Designing an antibody Fv against the molybdopterin synthase sulfur carrier subunit

The binder covers a largely hydrophobic face of the target's beta sheet, the loops and helix beside it, and the C-terminal tail. The target is the molybdopterin synthase sulfur carrier subunit from Alteromonadales. All structures here are modeled, so every effect on binding is a prediction rather than a measurement.

Target sequence: MMKVLFFAMLRERLECAELQLEQTQPTTVAEVLERLKARSEKWQATLENQELLAAINQRFVDFDASVQHGDELAFFPPVTGG

Starting design: VH: QVQLQESGPGLVKPSETLSLTCTVSGFSVSDGTLHWVRQAPGKGLEWLGVILEENFRLYNTPFTSRLTISVDTSKNQFSLKLSSVTAADTAVYYCAREDDDSIAHWGQGTLVTVSS VL: EIVLTQSPDFQSVTPKEKVTITCRASQSVKKHLHWYQQKPDQSPKLLIKHASTLASGIPSRFSGSGSGTDFTLTINSLEAEDAATYYCQQGFKLPVTFGQGTKLEIK

Computed backbone of the complex, before any changes:
């Protein structure tokens, strides 16, 4: 299981601050993002319409980074974006 | 009228912990995206880190082992602790608030000198 | 980490001249590039946000342009109070980074 967090406008538009996601195989941040987009039309539109940043365990990472069991994965828009 | 003000000791001994407080008004620290930025004398600006909602903190890579950013909502303050300081940590330290569009509101800055 | 390289490092200019300062990013930041002015012993002051949008209270002689990797800050008809150091900044990717600065002096 991994915890996935959403901040700022992502949290507002998704109406979701966090969720738990089952990890059944090795995965990357990019692969997790694709799974989240597949949840609904709202999720896809929200997560595709802006640039995203990611962090694992409060350390920022690129989208090809591996996500491990028990990790906390966060998505947020650019820090100085509007 | 958003305002930020840094405070703390201006002199810190090598190997000790630098500790600064940013007192804010015109908004609650719980509602802002808050940054620490520093500037060594005669040098450029260096981003240290940011605190987001629910105490979510991100630090610039060189500082991940030494830096702590925290919030005290009862005093409407956020703070910086930088451990194991050296002369290279001598700088003016700024706290700043992100507006929706950018890092728009800056404190006056406070000089911290690391010296024996 | 995205490196921002400004040009020139220093420029001595005559009042009322047009001044151009450039910022080049080591990889695309799209429009997420901001400009600050810093006078001696003062904090940075936001001038331009998102490459081209003037910040509140900033005189119209300041303008910004660019997208991707190449950005320009322009001061049309320089005033004496514009003597300062200018920084570009990106937050498109973490860590947040600043250019090395461009110091403008009045001749």
């Amino acid at each position: 299981m991994m915890k996935v967090l959403f901040f700022a406008m992502l949290r507002e538009r998704l109406e979701c601050a966090e969720l738990q996601l089952e990890q059944t195989q090795p995965t990357t941040v990019a692969e997790v993002l694709e799974r989240l987009k597949a949840r609904s039309e709202k999720w896809q539109a929200t997560l595709e319409n802006q640039e995203l940043l990611a962090a694992i365990n409060q350390r920022f990472v690129d989208f090809d980074a591996s996500v491990q069991h028990g990790d906390e994965l966060a998505f947020f828009p650019p820090v100085t974006g509007g | 009228q958003v305002q930020l003000q840094e405070s703390g000791p201006g002199l810190v001994k090598p190997s000790e912990t630098l500790s600064l407080t940013c007192t804010v008004s015109g908004f609650s620290v719980s509602d802002g995206t808050l940054h620490w930025v520093r500037q060594a004398p005669g040098k450029g600006l260096e981003w240290l880190g940011v605190i987001l909602e629910e105490n979510f903190r991100l630090y610039n890579t060189p500082f991940t082992s030494r830096l702590t950013i925290s919030v005290d909502t009862s005093k409407n303050q956020f703070s910086l602790k930088l451990s194991s300081v050296t002369a290279a940590d001598t700088a003016v330290y700024y706290c700043a608030r992100e507006d929706d569009d950018s890092i728009a509101h800056w404190g006056q800055g406070t000089l911290v000198t690391v010296s024996s | 980490e995205i490196v921002l390289t400004q040009s020139p490092d220093f420029q001595s200019v005559t009042p009322k001249e047009k001044v151009t300062i450039t910022c080049r990013a080591s990889q695309s930041v799209k429009k997420h590039l901001h400009w600050y002015q810093q006078k001696p012993d003062q904090s940075p002051k936001l001038l331009i946000k998102h490459a081209s949008t003037l910040a509140s209270g900033i005189p119209s002689r300041f303008s910004g342009s660019g997208s991707g990797t190449d950005f320009t800050l322009t001061i049309n008809s320089l005033e004496a109070e514009d003597a300062a150091t200018y920084y570009c900044q990106q937050g498109f990717k973490l860590p947040v980074t600043f250019g090395q600065g461009t110091k403008l002096e009045i001749k």

Binder residues are labeled VH or VL and numbered sequentially along each chain. At the start, CDR-H2 lies across the target's sheet, while CDR-H3 and CDR-L3 meet target Thr80 in the tail.

Once VH Phe56 to His is introduced in CDR-H2, binding is expected to decrease sharply from the starting level. The phenyl ring rests against target Leu5, Phe7, Gln58 and Ala74, whereas the variant cannot be placed reliably. Histidine is probably too polar for this patch, and the start remains the working design.

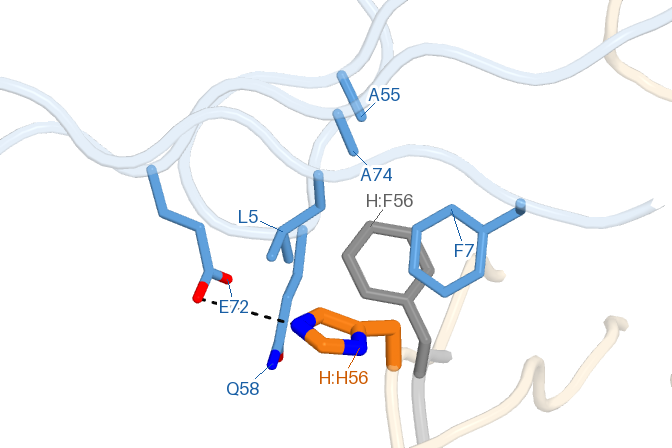
VH Phe56 to His near target Leu5, Phe7, Gln58 and Ala74, with the old side chain gray, the new one orange and target residues blue. Dashes in these pictures mark polar contacts in a single prediction; the text follows the consensus of the predictions, so the two can differ.

With VL Gly91 to Ser in CDR-L3, predicted binding goes far down. The glycine backbone hydrogen bonds to target Thr80, but serine leaves the binding arrangement uncertain. Even a small side chain may crowd the tail or strain the loop, so glycine stays.

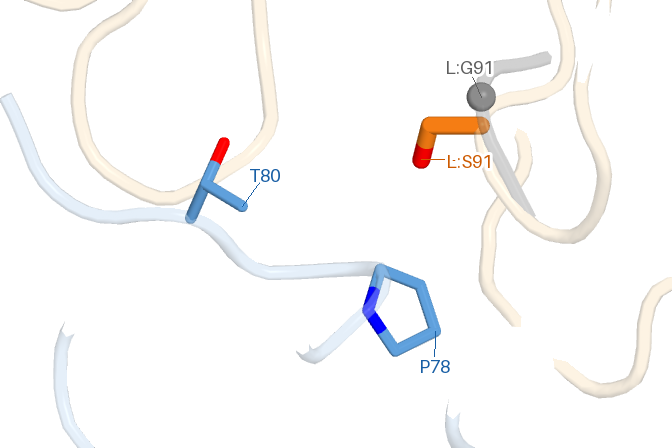
VL Gly91 to Ser beside target Pro78 and Thr80.

In the modeled complex, VH Thr33 to Ile in CDR-H1 with VH Arg57 to Ile in CDR-H2 binds more favorably than the working design. VH position 33 has no stable contact before or after, and VH position 57 keeps its backbone hydrogen bond to target Gln58. Elsewhere, VH Asn55 and VL Gly91 gain backbone hydrogen bonds to target Gln58 and Thr80, respectively, while VH Glu54 loses its salt bridge to target Arg11. The benefit may come indirectly from loop positioning. Both swaps are kept.

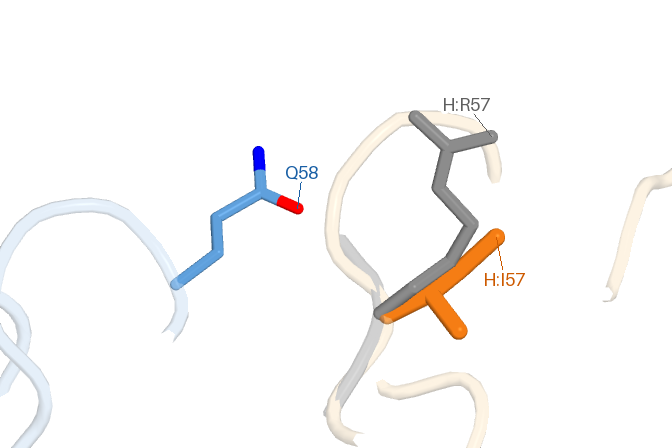
VH Arg57 to Ile beside target Gln58.

Once VL His50 to Ser in CDR-L2 joins VL Gln89 to Tyr in CDR-L3, binding is expected to fall far below the working design's. The histidine contacts target Gly81 and the glutamine hydrogen bonds to target Thr80; the variant yields no dependable complex. Lost contact or added bulk near the tail could be responsible, and neither swap is kept.

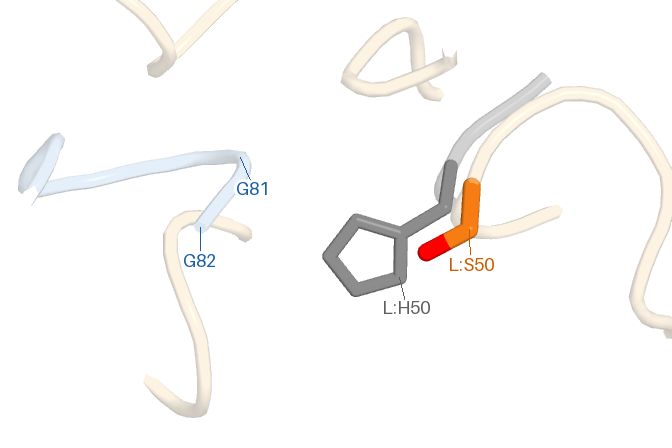
VL His50 to Ser, overlaid on the earlier pose, near target Gly81 and Gly82.

With VH Leu52 to Phe in CDR-H2 and VL Gly91 to Lys, predicted binding drops steeply. The leucine lies against target Phe7 and Phe76, and the glycine bonds to target Thr80. The variant has no reliable placement and is set aside. This fits the earlier suggestion of little room at VL position 91, although the phenylalanine may contribute.

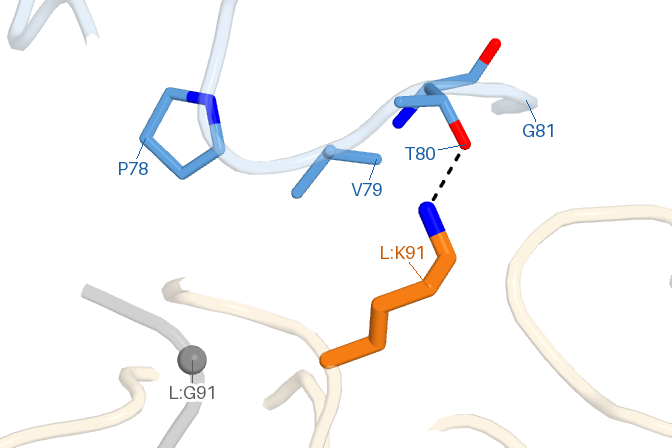
VL Gly91 to Lys beside target Pro78, Val79, Thr80 and Gly81.

Modeled with the target, VH Asp101 to Gln in CDR-H3 plus VL Leu94 to Met in CDR-L3 binds less favorably. The aspartate makes a backbone hydrogen bond with target Gly81 and contacts Gly82, whereas glutamine only grazes the tail. Methionine keeps the leucine's contacts with target Leu53 and Phe60 but loses Phe76. Either loss could matter, and the working design stands.

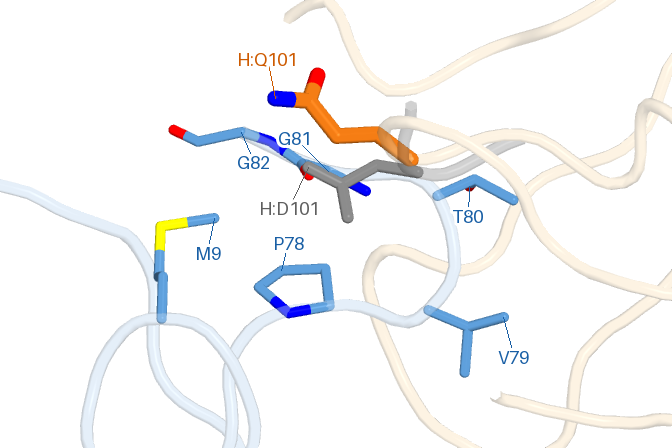
VH Asp101 to Gln near target Met9 and Pro78 through Gly82.

Once VH Leu58 to Arg is made in CDR-H2, binding is expected to decrease greatly. Leucine sits against target Gln58 and Phe76, while arginine gives no trustworthy arrangement. Burying a long, charged side chain on the sheet is probably costly, so leucine stays.

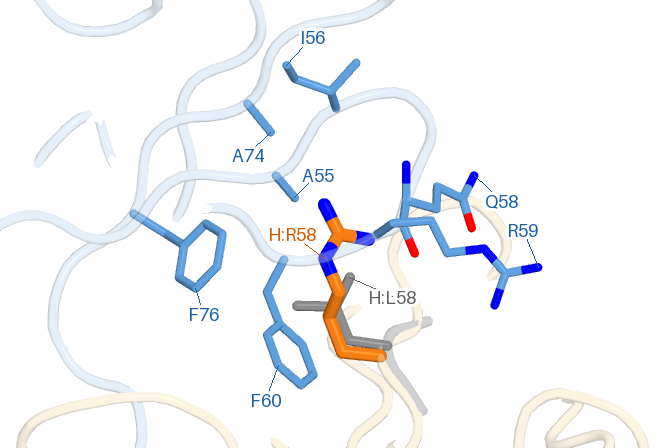
VH Leu58 to Arg, overlaid on the earlier pose, near target Ala55, Gln58, Phe60 and Phe76.

With VL Lys30 to Ser in CDR-L1 and VL Phe92 to Gly in CDR-L3, predicted binding goes up. Both old side chains contact target Glu51, the lysine through a salt bridge. Serine hardly reaches that residue, glycine just brushes target Leu53 and Pro78, and VL Gly91 loses its bond to the backbone of target Thr80. These losses do not explain the gain, though glycine might relax the loop. Both swaps enter the working design.

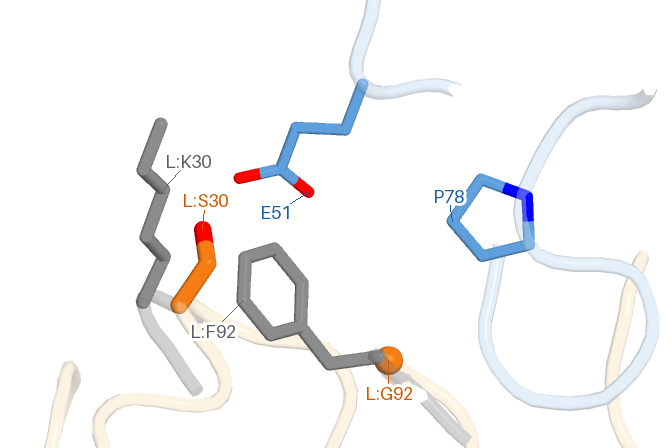
VL Phe92 to Gly and VL Lys30 to Ser near target Glu51 and Pro78.

In the modeled complex, VH Glu53 to Val in CDR-H2 binds less favorably. The glutamate contacts target Phe7 and now forms a salt bridge with target Arg11; valine preserves only the Phe7 contact. Losing the charge pair apparently outweighs new packing elsewhere on target Val79 and Ala55, so glutamate stays.

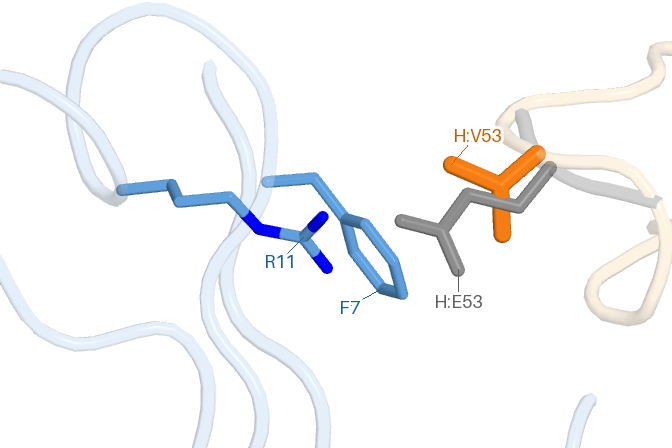
VH Glu53 to Val beside target Phe7 and Arg11.

Once VH Leu52 to Phe is paired with VH Asp101 to Thr, binding is expected to decrease. Phenylalanine retains contact with target Phe7 and Phe76 but loses Val79. Threonine touches target Thr80, giving up the aspartate's packing and backbone bond at Gly82. The salt bridge to target Arg11 also shifts from VH Glu53 to VH Glu54, and VH Asn55 releases target Gln58. Neither swap can be singled out, and neither is kept.

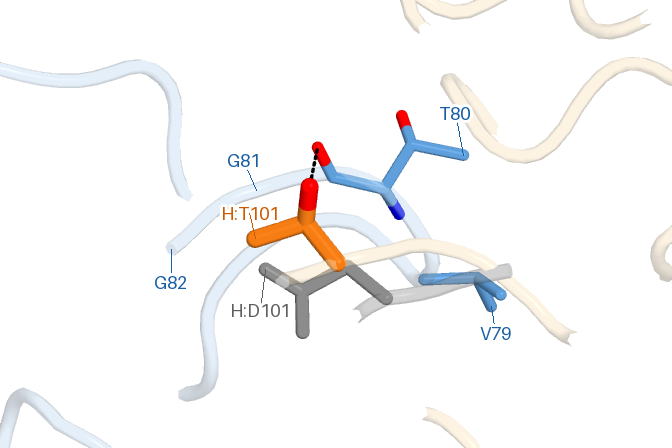
VH Asp101 to Thr beside target Val79 through Gly82.

With VH Glu53 to Leu and VH Phe56 to Arg, predicted binding goes far down. The swaps remove both the partner of target Arg11 and the ring covering target Leu5, Phe7 and Ala74, and no reliable complex emerges. As with the single swaps at these positions, the original charge and ring seem to matter. Both are retained.

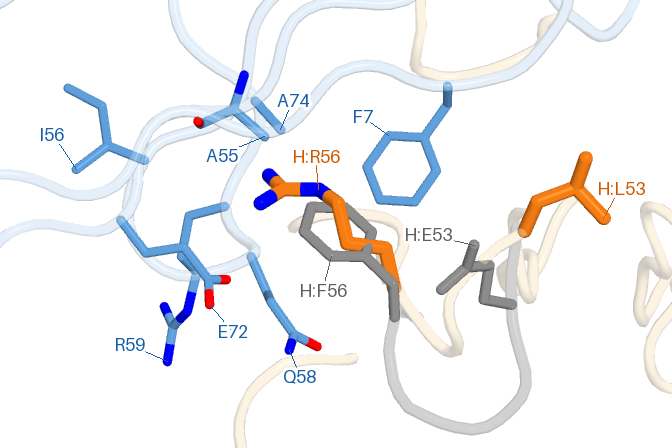
VH Phe56 to Arg and VH Glu53 to Leu, overlaid on the earlier pose, near target Phe7, Gln58, Glu72 and Ala74.

Modeled with the target, VH Ile103 to Gln in CDR-H3 binds more favorably. Isoleucine only skims target Thr80 in the working design, and glutamine makes no lasting contact. However, VH His35 gains packing against target Val79, Gly81 and Gly82, suggesting that the swap lets the tail settle between the variable domains. It is carried forward.

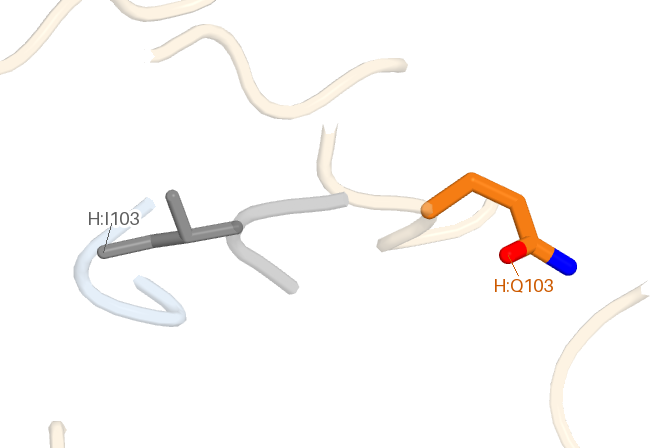
VH Ile103 to Gln, with the old binder overlaid on the new pose and no target residue close enough to draw.

Once VL Pro95 to Glu and VL Val96 to Ser are combined in CDR-L3, binding is expected to decrease sharply. Glutamate still contacts target Phe60, as proline does, but serine largely loses the valine's contact with target Gly81. VH Asn55 and VH Ile57 also lose their backbone bonds to target Gln58, so these polar replacements may shift the wider interface. Both are dropped.

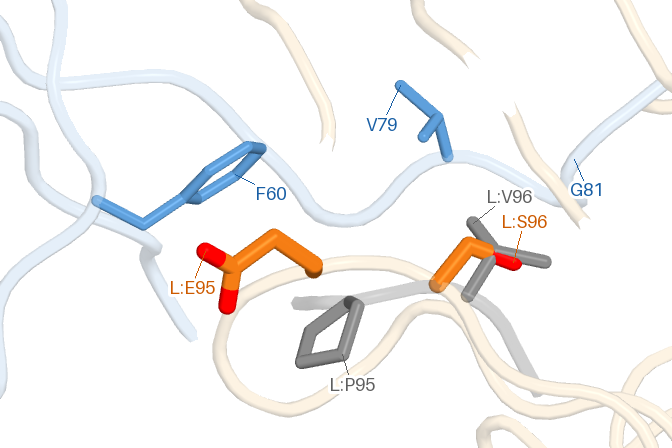
VL Val96 to Ser and VL Pro95 to Glu near target Phe60, Val79 and Gly81.

With VL Val29 to Thr in CDR-L1, predicted binding roughly stays put. Neither residue has a persistent target contact, and their similar shapes probably preserve the loop. The working design keeps valine.

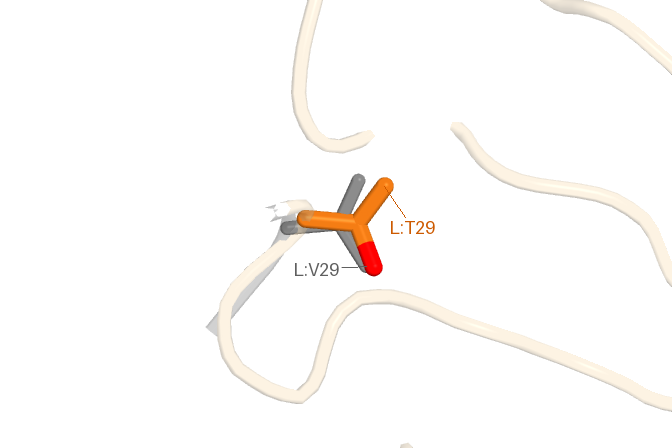
VL Val29 to Thr, with no target residue close enough to draw.

In the modeled complex, VH Ser30 to Asp in CDR-H1 with VL Ser30 to Lys binds about as favorably as the working design. VH position 30 has no stable contact either way, while the lysine restores the salt bridge to target Glu51. That bridge may be worth little, unless the aspartate offsets it. Neither swap is adopted.

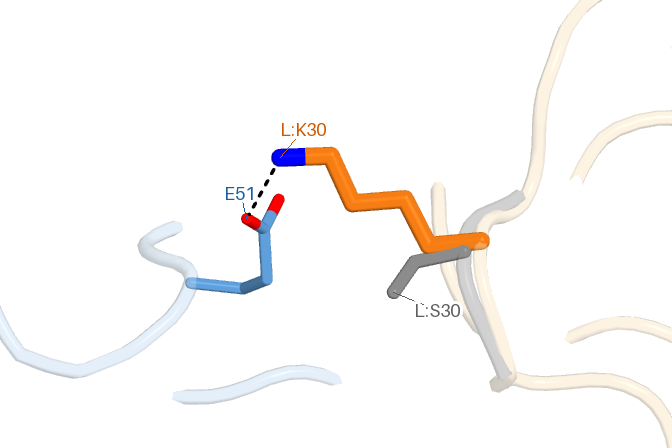
VL Ser30 to Lys beside target Glu51.

Once VH Arg97 to Asn is made in CDR-H3, binding is expected to stay about level. Both residues merely brush target Gly82, which may explain the tolerance, although VH Ile33 loses a contact with target Val79. Arginine stays.

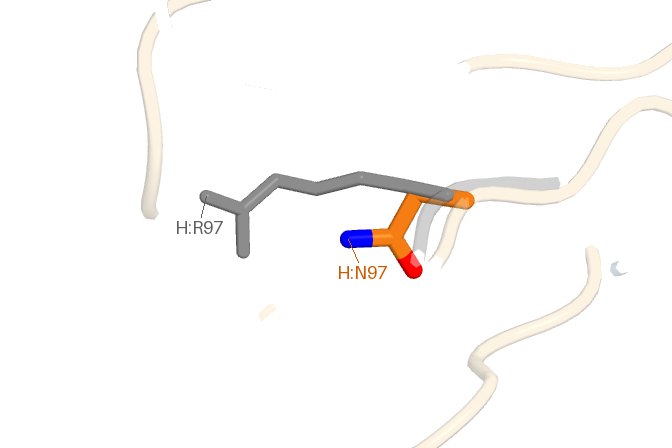
VH Arg97 to Asn, with no target residue close enough to draw.

The best design overall carries VH Thr33 to Ile, VH Arg57 to Ile, VH Ile103 to Gln, VL Lys30 to Ser and VL Phe92 to Gly. It is predicted to bind far better than the start, with a confidently modeled interface.

Final design: VH: QVQLQESGPGLVKPSETLSLTCTVSGFSVSDGILHWVRQAPGKGLEWLGVILEENFILYNTPFTSRLTISVDTSKNQFSLKLSSVTAADTAVYYCAREDDDSQAHWGQGTLVTVSS VL: EIVLTQSPDFQSVTPKEKVTITCRASQSVSKHLHWYQQKPDQSPKLLIKHASTLASGIPSRFSGSGSGTDFTLTINSLEAEDAATYYCQQGGKLPVTFGQGTKLEIK

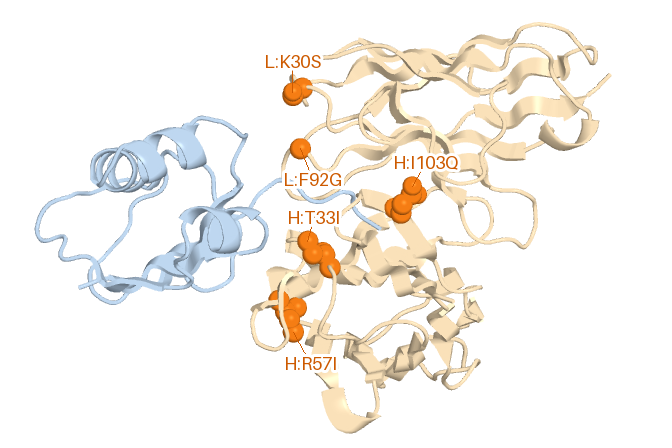
The final complex, with the target pale blue, the binder pale orange and side chains that differ from the start as orange spheres.

On the target's sheet and adjoining loop, the predictions favor hydrophobic cover: VH Phe56 over target Leu5, Phe7 and Ala74, VH Leu52 and VH Leu58 against target Phe76, and VL Leu94 and VL Pro95 against target Phe60. At the rim, they favor an acidic VH position 53 for target Arg11 and backbone hydrogen bonds from VH Asn55 and VH Ile57 to target Gln58. The salt bridge to target Glu51 appears dispensable.

Around the target's tail, they favor glycine at VL position 91, glutamine over isoleucine at VH position 103, packing from VH His35 and VL Val96, and hydrogen bonds from VH Glu98, VL Tyr36 and VL Gln89. They argue against polar or charged replacements in the hydrophobic cover and against swaps likely to crowd the tail.